User: My target is a lipocalin/cytosolic fatty-acid binding domain-containing protein: MAQLVGSWKLVRSESFEEYLKEMGVNTPMRKLATHMHPSCEIKRDGDSFSIKMNVPVITIHEQGFTIGVPFEDLLPNGLKQMTIARLEDENKIRFLEEEESDKPHVVVREVIGDEMIMTCSKGDVKCTRIFKRIEN

My starting nanobody is: EVQLVESGGGLVQAGGSLRLFCAASGFNFSISVLAWLRQAPGKRREWVALILPNGGAFYAKSVKDRFTISRDNAKNTVSLQMNSLKPEDTAIYFCAKLSPRNIFKVDSWGQGTQVTVSS

Co-folded model of the target and the binder:
């Protein structure tokens, strides 16, 4: 079962502030980001996806992309990155930098049961964020 | 159009206090995230403080417990109370509005107000 499409709520984060620091995120923004417990809406039309991360009133991050097609992703450090999304199976998307680097930036969203597990890494620094599906 | 106008900067001795003000117009202030940033000569612009629509505030480690960001939604103003000022606080201070669609992105900046802290 398990499909990425739907509405999700963040229930747990591990090592998120450490990941943000490795990404070069400033202290006030790191504190803000770790304070928030966003919802996530994922929509799909063919090979095109829309992912929107929200708290009440404020959209934290919004991205739209087509599998395999490079897109401009705005990173938490305020810089832009050219990213490619690969659908590894119907339950798992991997996001990679278009250009290889010495400190790879990788994000994985994977559905296992009623949870979506978001794993973020920058080089050797990794974090895990766990979302639970919400009924609309 | 969106306008952010800073005021309240000036020269102050170390240990002193200043209060900066930012008058905002041209956008829905009450639902916006506002920020103060600063830039010292020869250095990169750095984040000082953020404030959410509901008043929740977040600070850089270097200014925590010395600076207080606040907002007045009735007057469309955000302010920065700066206490126990140090020479390293010398900078141009900017008021900023963050994007309603992506809080990592600054939407608009003011022109800045100079704060100089003498020893």
């Amino acid at each position: 079962m398990a499909q990425l499409v739907g509405s999700w709520k963040l229930v747990r984060s591990e090592s998120f502030e450490e990941y943000l620091k490795e990404m070069g995120v400033n202290t006030p923004m790191r504190k803000l980001a770790t304070h928030m417990h966003p919802s996530c809406e994922i929509k799909r039309d063919g090979d095109s996806f829309s992912i929107k991360m929200n708290v009440p009133v404020i959209t934290i991050h919004e991205q739209g992309f087509t599998i395999g097609v490079p897109f401009e992703d705005l990173l938490p450090n305020g810089l832009k990155q050219m990213t490619i999304a690969r659908l590894e199976d119907e339950n798992k998307i991997r996001f990679l930098e278009e250009e290889e680097s010495d400190k790879p930036h990788v994000v994985v969203r994977e559905v296992i049961g009623d949870e979506m597990i978001m794993t973020c890494s920058k080089g050797d620094v990794k974090c895990t964020r766990i979302f639970k599906r919400i009924e609309n | 159009e969106v306008q952010l106008v800073e005021s309240g900067g000036g020269l102050v001795q170390a240990g002193g206090s200043l209060r900066l003000f930012c008058a905002a117009s041209g956008f829905n202030f009450s639902i916006s995230v506002l920020a103060w940033l600063r830039q010292a000569p020869g250095k990169r612009r750095e984040w000082v403080a953020l404030i959410l629509p509901n008043g929740g505030a977040f600070y850089a480690k270097s200014v925590k417990d010395r600076f207080t960001i606040s907002r007045d939604n009735a007057k469309n103003t955000v302010s920065l109370q700066m206490n126990s000022l140090k020479p390293e606080d010398t900078a141009i201070y900017f008021c900023a509005k963050l994007s309603p669609r992506n809080i990592f992105k600054v939407d608009s900046w003011g022109q800045g107000t100079q704060v100089t802290v003498s020893s």

How does it sit?

Reply: The nanobody's framework Trp47 and CDR2 residues Leu50, Leu52 and Phe58 cover a helical target patch around Pro28, Met29 and Leu32. CDR3 follows a target strand, with Pro100 and Ile103 making backbone hydrogen bonds to target Thr59 and Ile60. Numbering is sequential along each chain. All structures and binding effects here are computed predictions, not measurements.

User: In which direction do F58N and R101L shift affinity?

Reply: Downward; predicted affinity drops. In the parent, meaning the best design so far, Phe58 lies against target Pro28, Lys31, Leu32 and His35, while Arg101 only grazes the strand. The variant cannot be placed reliably. Losing the ring's broad nonpolar face is a plausible cause, though neither swap is isolated.

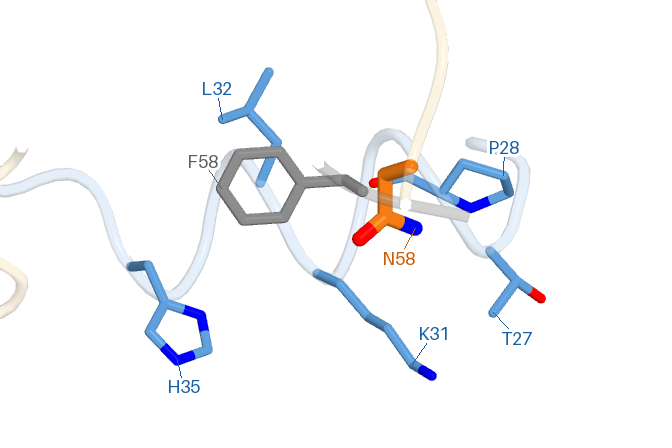
F58N beside target Pro28, Lys31, Leu32 and His35, with the old side chain gray, the new orange and target residues blue. Dashes in these pictures mark polar contacts in a single prediction; the text goes by what most predictions agree on, which may be fewer bonds.

User: Would L98Q with F104Y be a step backward?

Reply: Yes, modelled binding worsens, and no dependable pose emerges. Binder Leu98 skims target Met29, and Phe104 nestles among target Met29, Ile60 and Pro76. Both swaps bring polar groups toward a greasy surface that may offer them no partners.

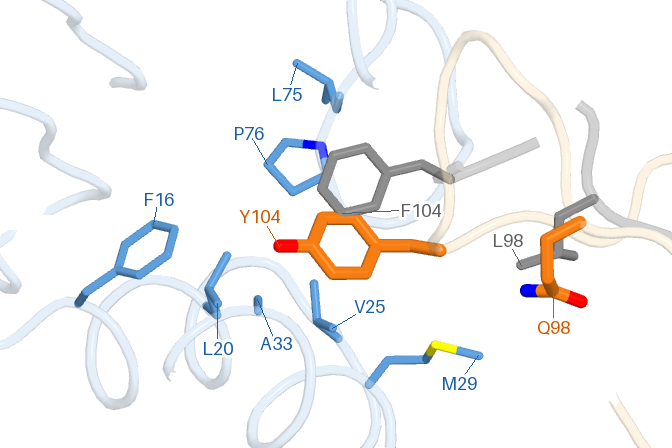
F104Y and L98Q near target Met29, Ala33 and Pro76.

User: Consider I31R, A57G, R101K and F104Y. Do they raise, lower or preserve binding?

Reply: They lower predicted binding, leaving the placement uncertain. In the parent, Ile31 touches target Val57, Ala57 has no steady contact and Arg101 is peripheral. Tyrosine's hydroxyl is again a suspect, but so is replacing Ile31 with a charged residue.

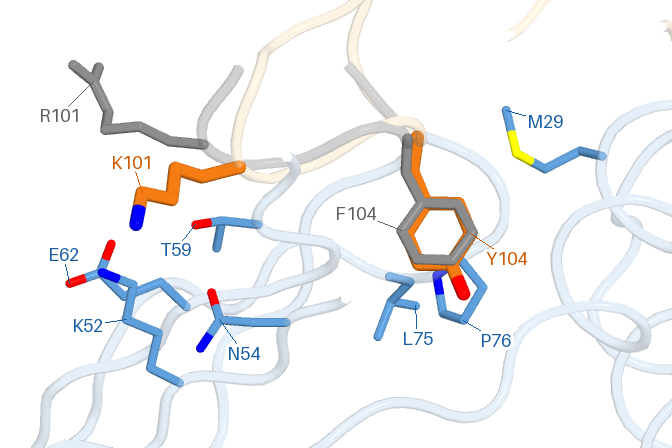
F104Y and R101K, overlaid on the parent's pose, near target Met29, Thr59, Glu62 and Pro76.

User: Is the nanobody a worse binder than the parent after I103M and F104Y?

Reply: Yes, it is expected to bind worse, with no settled pose. Besides its hydrogen bond, binder Ile103 fits against target Leu32, Met36 and Ile60. Flexible methionine may brace that spot less well, although the tyrosine could explain the loss alone.

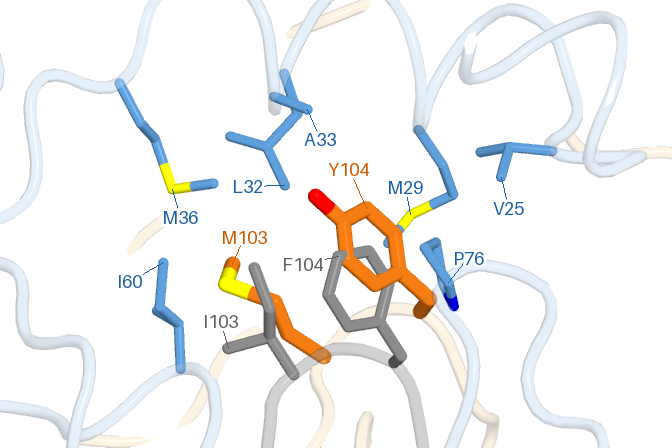
I103M and F104Y near target Leu32, Met36, Ile60 and Pro76.

User: True or false: K105L strengthens binding.

Reply: True, predicted binding improves, and this variant becomes the parent. Binder Lys105 rests on target Leu74; leucine keeps that contact and adds target Gly78, probably suiting this nonpolar patch better than a charged chain. Elsewhere, binder Phe104 gains target Ala33, while binder Asn102 leaves Leu74.

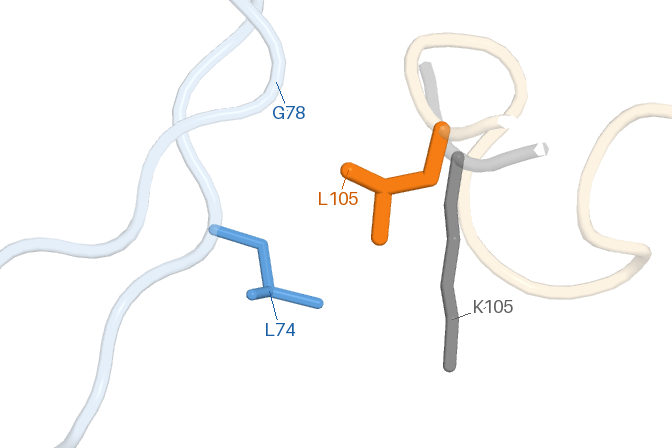
K105L beside target Leu74 and Gly78.

User: What would you anticipate from V33W with P53M?

Reply: A decline in computed binding. Binder Val33 and Pro53 both touch target Ile58. The tryptophan also reaches target Leu32, Met36, Val55 and Ile60, while the methionine shifts to target Val57. Binder Phe104 loses target Ala33, so the bulk may disturb the fit, but the contacts give no clear explanation.

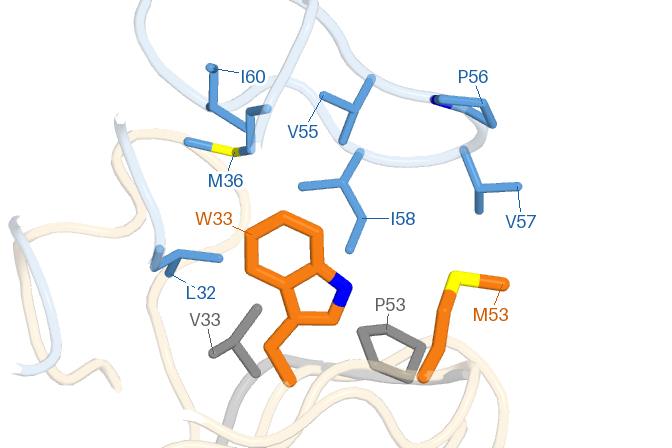
V33W and P53M near target Leu32, Met36, Val57 and Ile58.

User: Which way do L34M, L98Q, F104Y and L105V move affinity?

Reply: Sharply downward in the prediction, with no trustworthy pose. Binder Leu34 has no steady target contact, but the other swaps add polarity near target Met29 and shorten the side chain on target Leu74 and Gly78. F104Y keeps appearing in weaker variants, though never alone.

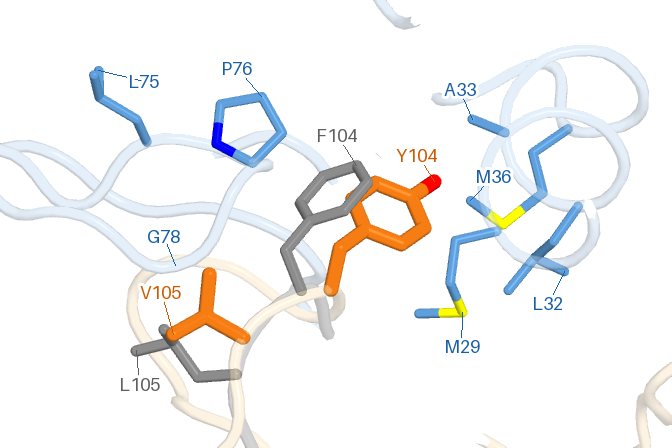
F104Y and L105V near target Met29, Ala33, Pro76 and Gly78.

User: Would I31K, G56I, R101K and F104W be a step backward?

Reply: No, a predicted step forward, and all four carry over. Binder Trp104 keeps target Met29, Ala33 and Pro76 and adds Ile60, suggesting that the larger ring better fills the space between helix and strand. Binder Ile56 gains target His35, Lys31 only brushes target Val57, and Lys101 stays peripheral. The credit cannot be divided.

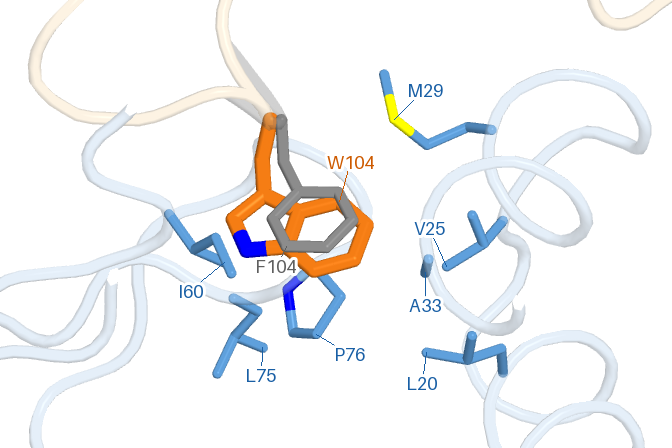
F104W among target Met29, Ala33, Ile60 and Pro76.

User: Do L50F and K101E raise, lower or preserve binding?

Reply: They greatly lower modelled binding, and the pose is unresolved. Binder Leu50 fits against target Pro28, Met29 and Leu32, where a rigid ring may crowd the helix. Binder Lys101 lies near target Glu62, which could repel a glutamate.

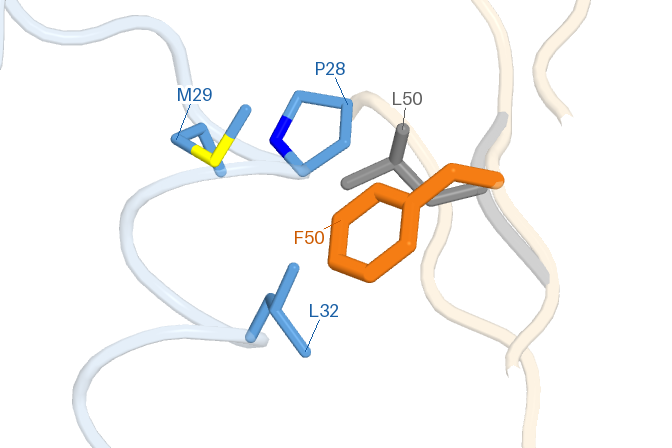
L50F, overlaid on the parent's pose, beside target Pro28, Met29 and Leu32.

User: Is binding worse than the parent's after L98G, K101T, I103W and W104F?

Reply: Yes, it is predicted to be far worse, without a reliable placement. Tryptophan may be too bulky where binder Ile103 bonds to target Ile60, while phenylalanine shrinks the neighboring ring. The swaps at binder 98 and 101 alter only light contacts, though glycine could loosen the loop.

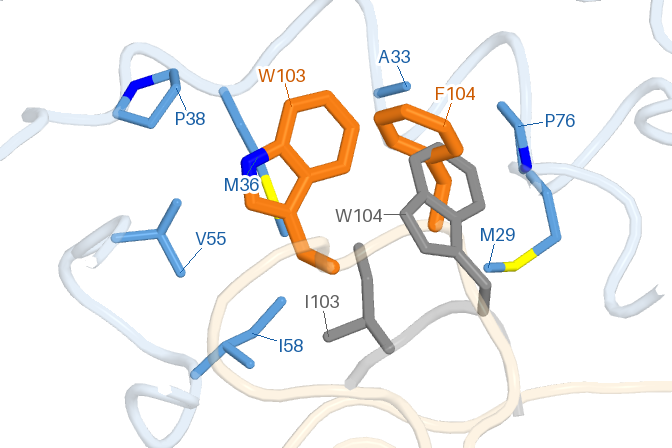
W104F and I103W near target Met29, Met36, Ile58 and Pro76.

User: True or false: S32V with A57G strengthens binding.

Reply: True, computed binding improves greatly, making this the parent. Neither position touches the target steadily, before or after. Binder Trp104 gains target His61, while binder Val33, Trp47 and Ile103 lose target Ile58, Met29 and Leu32, respectively. These contacts do not explain the gain; altered loop shape is one possibility.

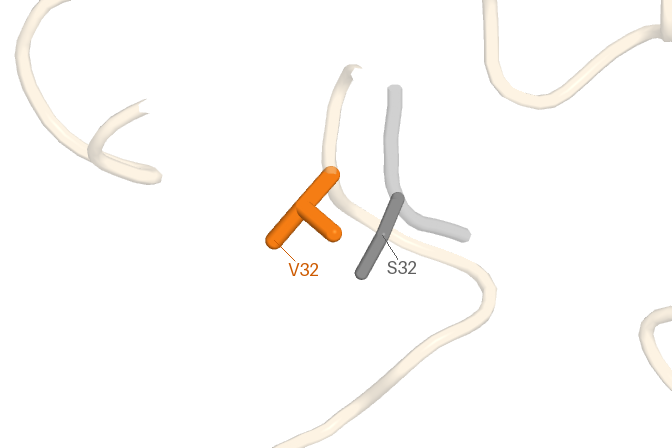
S32V, with no target residue close enough to draw.

User: What would you expect from I56P, F58I, Y59R and L105T?

Reply: A steep predicted decline, with no credible pose. The binder gives up Phe58's ring against the target helix and Leu105's nonpolar cover for target Leu74. Its Ile56 and Tyr59 only skim the helix, but proline and arginine there might reshape CDR2.

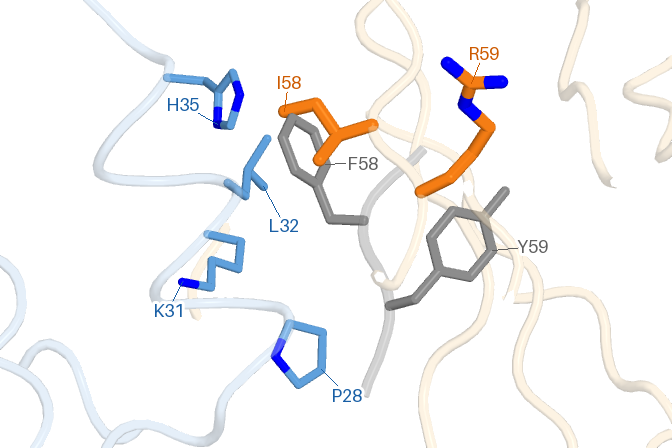
F58I and Y59R near target Pro28, Lys31, Leu32 and His35.

User: Predict how K101H and W104L shift affinity.

Reply: Downward; affinity is expected to drop a long way. Binder Trp104 spans target Met29, Ala33, Ile60, His61, Leu75 and Pro76, whereas leucine reaches only Met29, Leu74 and Pro76. Binder His101 grazes the strand much as lysine does, so the lost ring is the likelier cause.

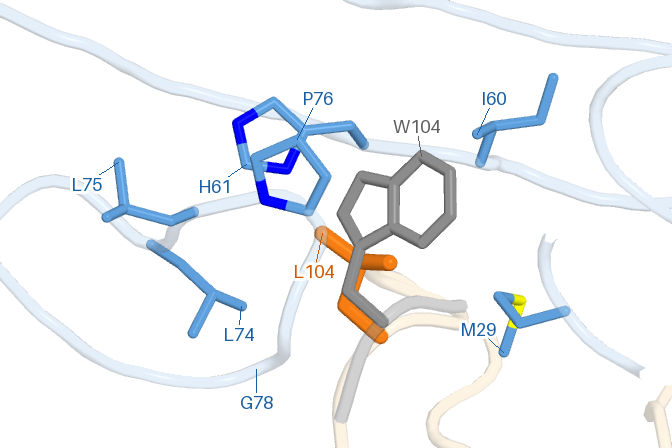
W104L near target Met29, Ile60, Leu74 and Pro76.

User: Would Y59F, P100N, I103P and L105V set the binder back?

Reply: Yes, modelled binding worsens greatly. Binder Pro103 touches target Ile58 and loses the backbone bond to Ile60, consistent with proline lacking an amide hydrogen. Binder Trp104 also loses target Ile60 and His61. Binder Asn100 sits more closely against target Thr59, while Phe59 and Val105 keep their predecessors' contacts.

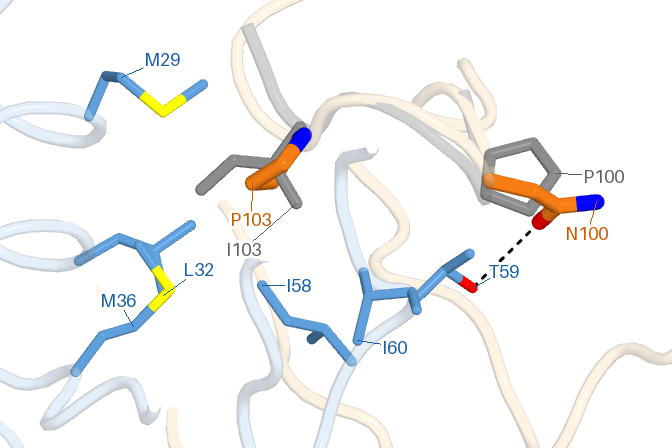
I103P and P100N near target Ile58, Thr59 and Ile60.

User: Consider P100R with K101F. Is binding raised, lowered or preserved?

Reply: Lowered, by prediction. Both positions only brush the target strand, before and after. Binder Trp104 loses target His61, although binder Trp47 and Ile103 gain target Met29 and Met36. Removing proline may relax CDR3, but the contacts leave the cause open.

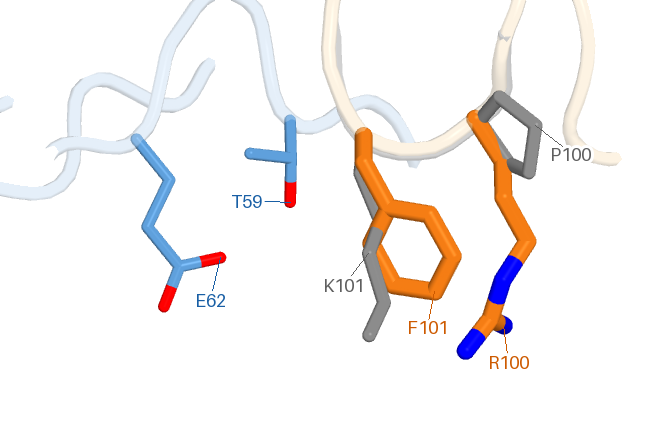
K101F and P100R near target Thr59 and Glu62.

User: Which design is best overall?

Reply: The variant carrying I31K, S32V, G56I, A57G, R101K, F104W and K105L has a confidently modelled interface and is predicted to bind far better than the start.

Its sequence is: EVQLVESGGGLVQAGGSLRLFCAASGFNFSKVVLAWLRQAPGKRREWVALILPNGIGFYAKSVKDRFTISRDNAKNTVSLQMNSLKPEDTAIYFCAKLSPKNIWLVDSWGQGTQVTVSS

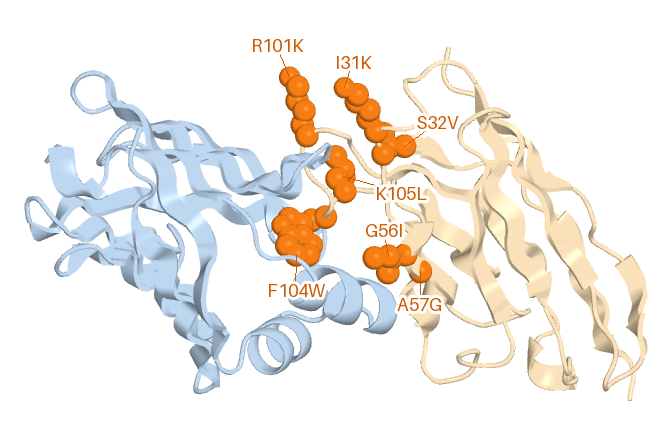
The whole final complex, with the target pale blue, the binder pale orange and side chains that differ from the start as orange spheres.

User: What does this target want from a binder?

Reply: The predictions favor nonpolar cover for its helix and strands. In CDR3, that means Ile103 with its backbone bond to target Ile60, a large tryptophan ring at 104 bridging helix and strand, and leucine at 105 against target Leu74. Binder Trp47, Leu50, Leu52 and Phe58 supply aromatic and aliphatic faces around target Pro28 and Leu32, and binder Pro53 meets target Val57 and Ile58. Binder Val32 and Gly57 are favored as a pair, apparently indirectly.

The predictions disfavor variants with tyrosine or leucine at binder position 104, replacements for Ile103 or Phe58, extra bulk at 33 or 50, or glutamate at 101. Those swaps all come with others, so each warning is an inference.